The target is a putative pre-16S rRNA nuclease from Pseudomonadota, possibly a single domain of it: MSERSFLAFDFGTRTVGVASGNTLTGTATPLTSLALQGDARWGAITRLLAEWRPDAIVVGVPFHPDGAAHVNTRRARRFAADLASRYGLPVHEVDERYTTTAARERGATDLDAAAAAIILEQFLANGS

The starting binder is a minibinder of 94 residues: NREQRERIARGFEFLLRKLSHFLPPESVREYEASVEERMERLAREGTPGAYERLLEAVDEAQEQFTRAVSSPGSRQNFALHAEAIRTLIRRALA

Structure prediction before any mutation:
Amino acid sequence: MSERSFLAFDFGTRTVGVASGNTLTGTATPLTSLALQGDARWGAITRLLAEWRPDAIVVGVPFHPDGAAHVNTRRARRFAADLASRYGLPVHEVDERYTTTAARERGATDLDAAAAAIILEQFLANGS
Amino acid sequence: NREQRERIARGFEFLLRKLSHFLPPESVREYEASVEERMERLAREGTPGAYERLLEAVDEAQEQFTRAVSSPGSRQNFALHAEAIRTLIRRALA
Repeated sequence: MSERSFLAFDFGTRTVGVASGNTLTGTATPLTSLALQGDARWGAITRLLAEWRPDAIVVGVPFHPDGAAHVNTRRARRFAADLASRYGLPVHEVDERYTTTAARERGATDLDAAAAAIILEQFLANGS
Repeated sequence: NREQRERIARGFEFLLRKLSHFLPPESVREYEASVEERMERLAREGTPGAYERLLEAVDEAQEQFTRAVSSPGSRQNFALHAEAIRTLIRRALA
């Protein structure tokens, strides 16, 4: 089984955090955040995917603490579905209930990109 | 040990696949042959020097990539993957 590389997205309505990682060491690196919406956001994502050429995509999905769907749960799932449809890459979802506070605890300067890296590290740690 | 060598081999297969996106096929084939030789030497000898030759192979791939690809994002992505492979080699050497 070949080693794989990933881009991860921390979806938000105003910004999207982006991180890159791989299965070789199971670590992720914050890359950038996209303060774009609509077609401009999709154009930026297209350029990122062409440049980074991941084998698959990871998307963080927020929930209420009890596991109930949040309005942002549906938006993040829609975003994940749109990624799969547009680019034909496998898209994996990660439940953000166990990840979102770590970036702020680390004192990161780009919190959206750092959150994406934490999402991806959790995905990699789970062996998926 | 054998498990570590197999992980390193999978790492170079991954690196070769990423190189093939950006370099001419003949450059990729030449690099692949060089890696195969170094991996065979590692399997026969198991010496620190054989591991050092593999670290040099990662440096050479990164140099080739940087000469061929000017995009800072593409260079950063390749550097991430190269460093992951260096980590595997260093762990096996230690």

The site on the target combines loop residues (M1, E3, R4, L24, T25, R53 and D55), strand residues (S5, S20, N22, T29 and L31) and the helical residues E51 and W52. It offers both charged and nonpolar side chains, and the binder faces it mainly with helices 1 and 4.

All structures and binding outcomes described here come from computation, not measurement. Each design is built on the best one so far, called the template, and is compared with it.

Which better describes the L80F/A84Y design: a stronger predicted binder than the starting template, or a weaker one?

Prediction: A weaker one, so neither substitution is kept. Both positions lie in binder helix 4, where L80 rests against target T29 and A84 against target L24. With aromatic rings at both, the binder cannot be placed reliably on the target. Crowding is a reasonable inference, since both side chains grow, but the effect cannot be assigned to either one.

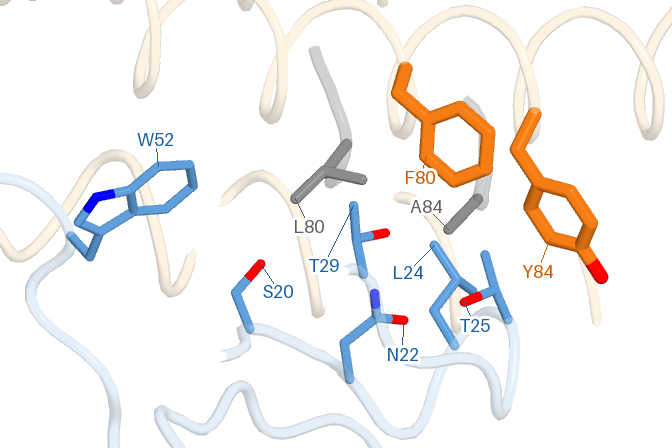
L80F/A84Y near target L24, T29 and W52, with old side chains in gray, new ones in orange and target residues in blue. Only one of the repeated predictions is pictured each time, with dashes for its possible hydrogen bonds; only those that persist from model to model count as bonds in the text.

Is the F22Y/A84S design expected to retain, exceed or fall short of the template's binding?

Prediction: It exceeds it by a wide margin and becomes the template. In binder helix 1, Y22 lies against target R53 just as F22 does. In helix 4, S84 keeps the alanine's contact with target L24 and adds a hydrogen bond to target N22. Serine supplies a hydroxyl with little extra bulk, which suits a spot where an amide sits beside a leucine. The new bond may explain the gain, although the tyrosine could also contribute.

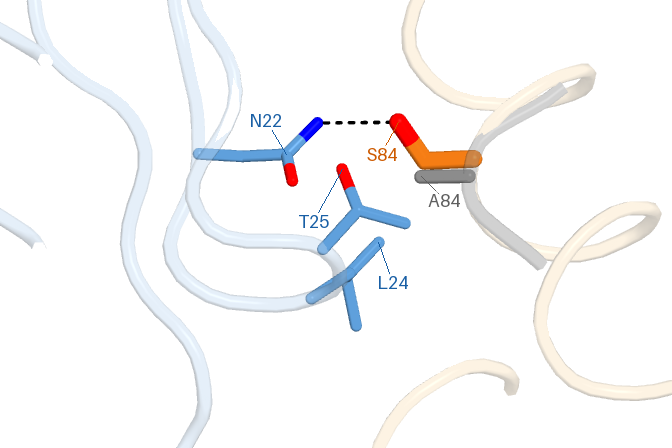
A84S with target N22, L24 and T25.

Does F14K reduce the binder's predicted affinity for the target?

Prediction: Yes, affinity seems to fall sharply, and the template keeps F14. This ring in binder helix 1 nestles among target E3, R4, S5 and L24, whereas the lysine design has no dependable bound arrangement. A flexible, charged chain probably cannot replace the broad nonpolar face of the ring, and it may also be repelled by target R4.

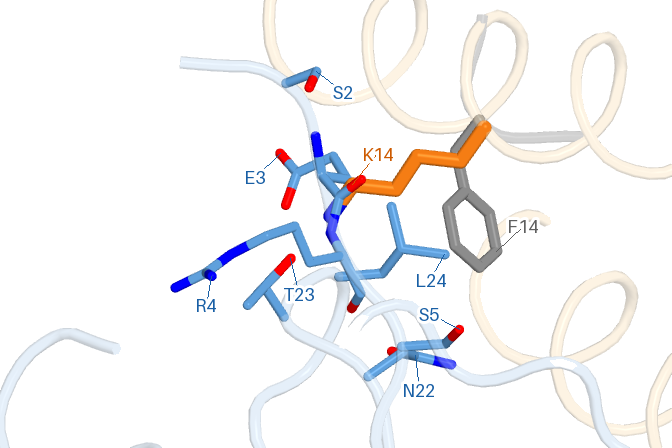
F14K, overlaid on the template's pose, with target E3, R4, S5 and L24.

Is modelled binding preserved, improved or reduced following H81L?

Prediction: Reduced, so H81 stays. In the template, this histidine in binder helix 4 forms a hydrogen bond with target N22. Leucine has no polar group to continue that bond and only grazes target L24. The missing bond need not be the cause, since the way leucine's shape fits this space could matter as well.

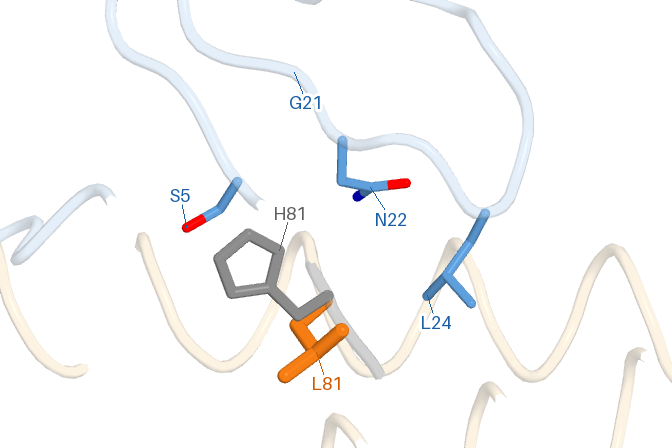
H81L with target S5, N22 and L24.

What does I89L do to computed binding?

Prediction: It impairs binding severely and is not carried forward. Position 89 is in binder helix 4, and neither isoleucine nor leucine makes lasting contact with the target there, so the contacts do not explain the result. Moving the branch point of the side chain might disturb the binder's own packing.

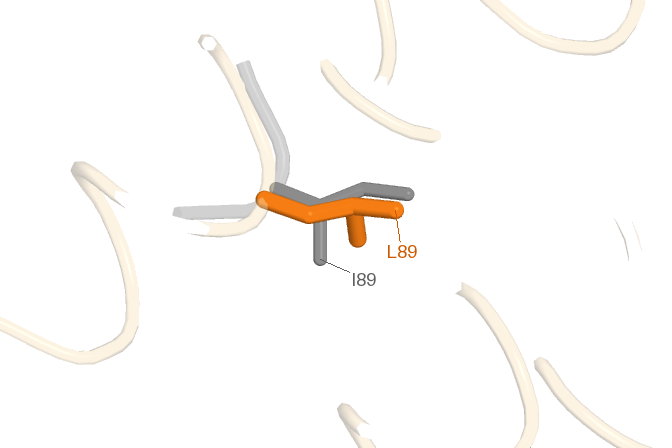
I89L, with no target residue near enough to be drawn.

Is the G73H design predicted to be a stronger or weaker binder than the template?

Prediction: Much weaker, and the template keeps G73. This glycine sits early in binder helix 4 and just brushes target E51 and W52. With histidine in its place, the binder's position on the target becomes uncertain. Glycine has no side chain, so it may allow a close approach that an imidazole ring obstructs.

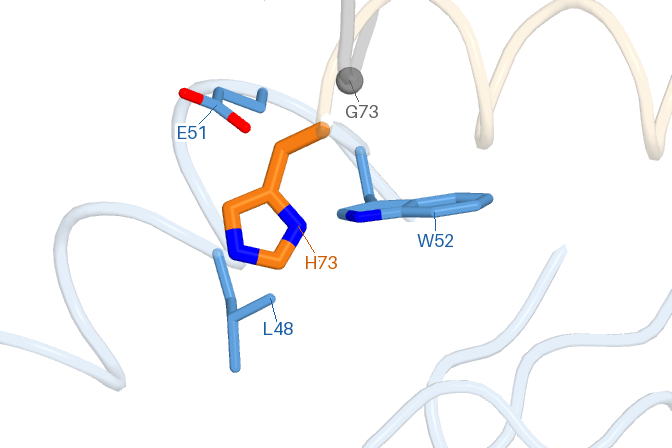
G73H with target L48, E51 and W52.

Which better describes G11K/T87S: stronger modelled binding than the template, or weaker?

Prediction: Far weaker, so both substitutions are dropped. In the template, G11 of binder helix 1 makes glancing contact with target E3 and L24, while T87 of helix 4 leans on target T25. No trustworthy complex emerges for the new design. Lysine may be too large for the space at position 11, and serine lacks a methyl group that could help threonine pack, but their effects are not separated.

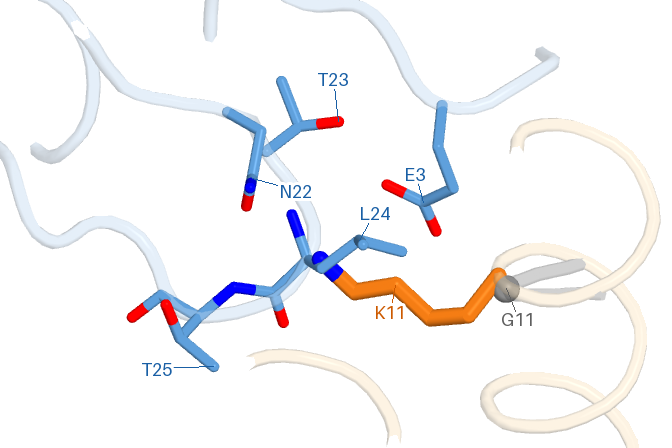
G11K, superimposed on the template's pose, with target E3, L24 and T25.

Does the H81I design retain, exceed or fall short of the template's predicted binding?

Prediction: It retains it, and with no clear gain the template keeps H81. Like leucine, isoleucine at this helix 4 position gives up the hydrogen bond to target N22 and makes only light contact with target L24. The histidine's bond therefore appears dispensable. The contacts do not show why the two isomers fare differently, though their branching may affect the fit.

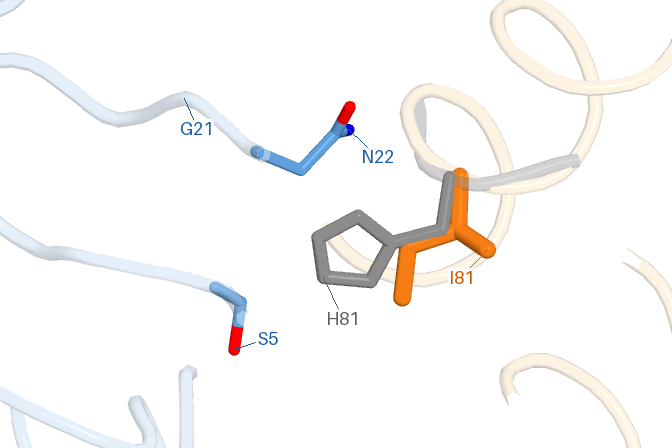
H81I with target S5, G21 and N22.

Does N77Q reduce the binder's expected affinity for the target?

Prediction: Yes, affinity seems to drop steeply, and N77 stays. From binder helix 4, the asparagine lies against target W52 and forms a hydrogen bond with its backbone. The glutamine design cannot be positioned with any certainty. Glutamine carries the same amide one carbon farther out, which suggests that this polar group is poorly accommodated at the longer reach.

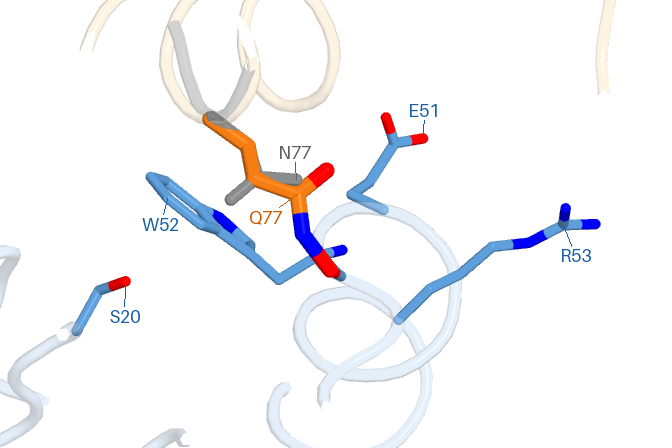
N77Q with target S20, E51, W52 and R53.

Following N77F, is computed binding preserved, improved or reduced?

Prediction: Preserved, which leaves the template unchanged. Binder F77 loses the hydrogen bond to the backbone of target W52 but still sits against that residue. Contact between the phenyl ring and the tryptophan plausibly makes up for the bond. Taken with N77Q, this suggests that fit against target W52 matters more than size or polarity alone.

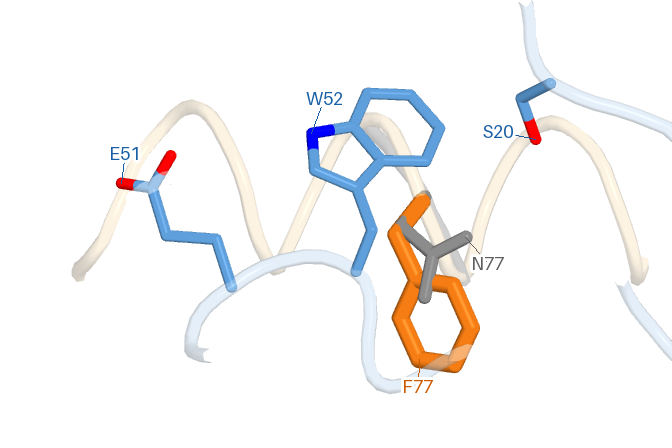
N77F with target S20, E51 and W52.

What is R29A/I85V expected to do to binding?

Prediction: It impairs binding greatly, and neither substitution is kept. Position 29 in binder helix 2 has no persistent target contact as arginine or alanine, and position 85 in helix 4 only skims target L24 as isoleucine or valine. The losses appear in helix 1. Binder K18 loses its hydrogen bond to target S5 and its salt bridge with target D55, and binder Y22 parts from target R53. One or both substitutions may alter how the helices sit together, shifting residues that are themselves unchanged.

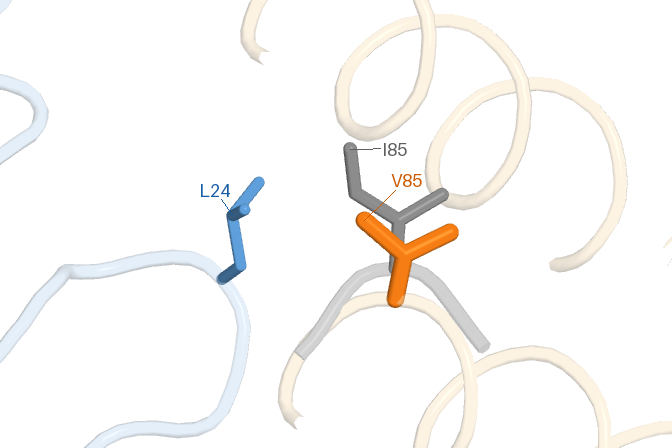
I85V with target L24.

Is R10N/S84D modelled as a stronger or weaker binder than the template?

Prediction: Weaker by a large margin, so R10 and S84 remain. R10 in binder helix 1 forms a salt bridge with target E3, and S84 in helix 4 bonds to target N22 while touching target L24. The new design yields no convincing placement. Asparagine lacks the charge for a salt bridge, and aspartate would bring a charge next to a nonpolar leucine. Either could be responsible.

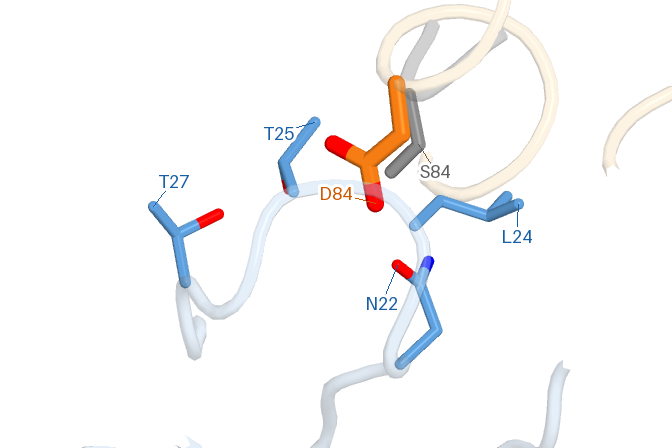
S84D, laid over the template's pose, with target N22, L24 and T25.

Which better describes the G73R/N77I design: a stronger predicted binder than the template, or a weaker one?

Prediction: A much weaker one, and it is set aside. In helix 4 of the template, G73 lightly meets target E51 and W52, and N77 bonds to the backbone of that tryptophan. After the substitutions, the bound arrangement is too uncertain to read contacts from. Arginine adds bulk, as G73H does, and an isoleucine side chain cannot form the hydrogen bond. N77F shows that losing this bond can be tolerated, so poor fit at one or both positions seems more likely.

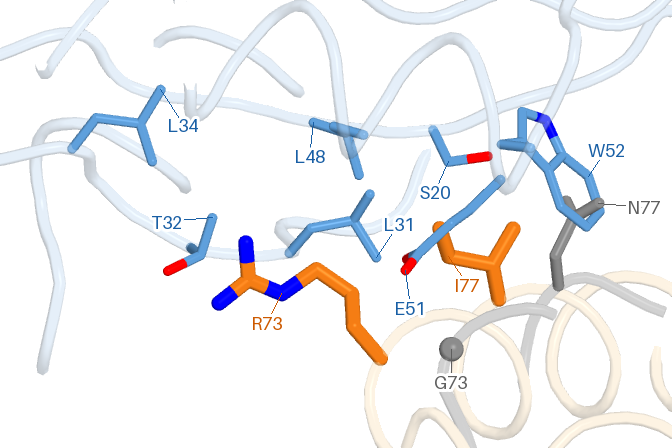
G73R/N77I with target S20, L31, L48, E51 and W52.

Is G73Q/S74R expected to retain, exceed or fall short of the template's binding?

Prediction: It falls far short, and the template stands. Locally, binder helix 4 gains contact: Q73 presses against target W52 and R74 against target E51, where glycine and serine make only faint contact. However, Y22 in binder helix 1 no longer rests on target R53. The longer side chains may tilt the binder, so that closer contact in one place costs contact in another.

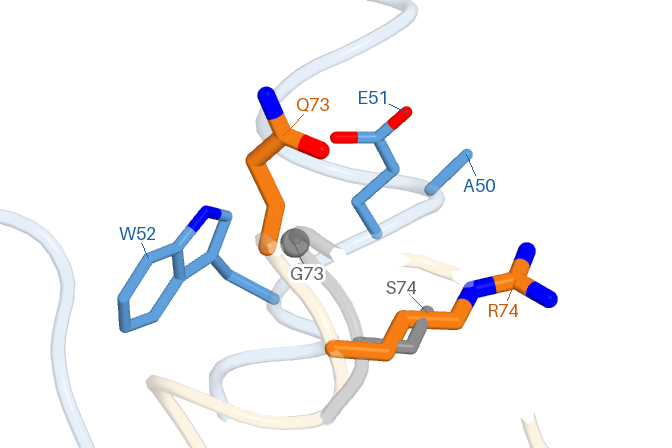
G73Q/S74R with target A50, E51 and W52.

Does H21E reduce the binder's computed affinity for the target?

Prediction: No, affinity seems to increase, and this design becomes the template. H21 in binder helix 1 lies alongside target R53. Glutamate keeps that contact and adds a salt bridge, offering the positive arginine a negative partner where histidine is mostly neutral. As this is the only substitution, the gain belongs to it, and the charge pairing is the likely reason.

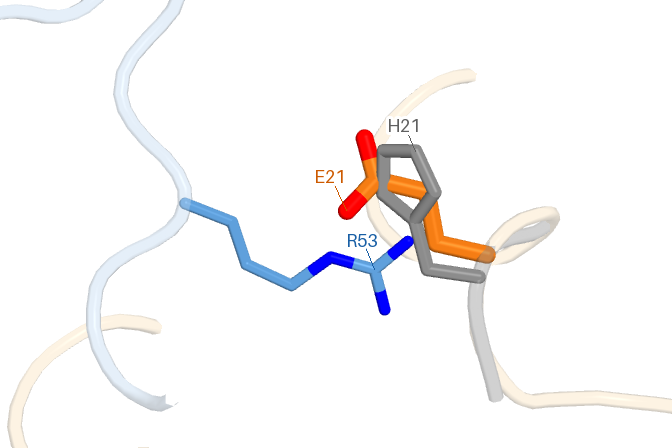
H21E with target R53.

Is predicted binding preserved, improved or reduced following R17Y/S71H?

Prediction: Greatly reduced, so neither substitution is adopted. R17 in binder helix 1 forms a hydrogen bond to the backbone of target E3 and a salt bridge with target D55. S71, in a binder loop, bonds to target E51. The new design has no well-defined position on the target. Tyrosine cannot replace the arginine's charge, and histidine may not fit where serine does, but the share of each is unknown.

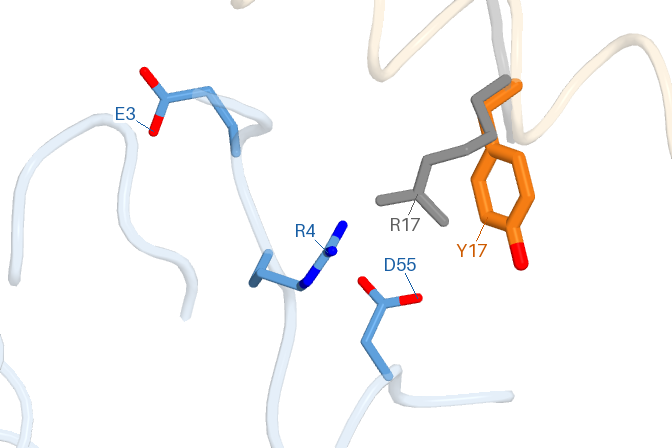
R17Y, overlaid on the template's pose, with target E3, R4 and D55.

The best design overall carries H21E/F22Y/A84S, has a confidently modelled interface and is predicted to bind far better than the starting binder: NREQRERIARGFEFLLRKLSEYLPPESVREYEASVEERMERLAREGTPGAYERLLEAVDEAQEQFTRAVSSPGSRQNFALHAESIRTLIRRALA

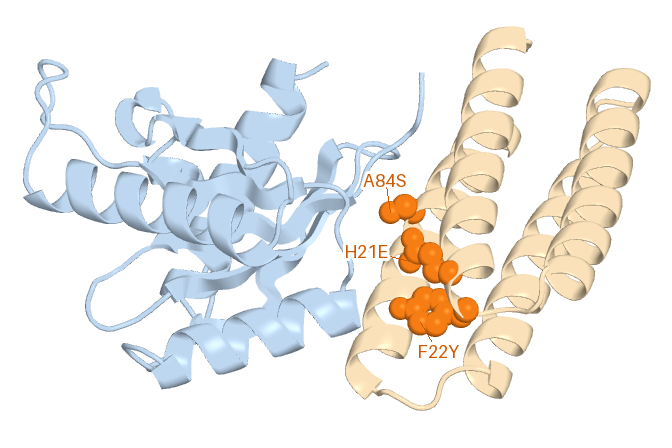
The whole final complex, with the target in pale blue, the binder in pale orange and the side chains of H21E/F22Y/A84S as orange spheres.

Along binder helix 1, the predictions favor an aromatic residue flanked by charges that complement the target. Binder F14 covers target E3, R4, S5 and L24. Among the binder's positive residues, R10 pairs with target E3, R17 and K18 pair with target D55, and R7 bonds to the backbone of target L24. Target R53 is best served by a negative side chain at binder position 21, with an aromatic ring beside it at 22.

Along binder helix 4 and the loop before it, the predictions favor close fit over added bulk. The preferred design has serines at 71 and 74 bonding to target E51, glycine at 73, and leucine at 80 against target T29 and W52. Its small, neutral S84, favored together with Y22, reaches target N22, while its T87 and L88 meet target T25 and L24 respectively. Binder position 77 accepts asparagine or phenylalanine against target W52, and position 81 accepts histidine or isoleucine.

In the binder, the predictions disfavor lysine at 14, glutamine at 77, leucine at 81 and every design that enlarges G73. Designs with lysine at 11, with tyrosine or aspartate at 84, or without the arginine at 10 or 17 also fare poorly, though each carries a second substitution. Residues with little or no target contact deserve care too, since I89L and R29A/I85V both bring large predicted losses.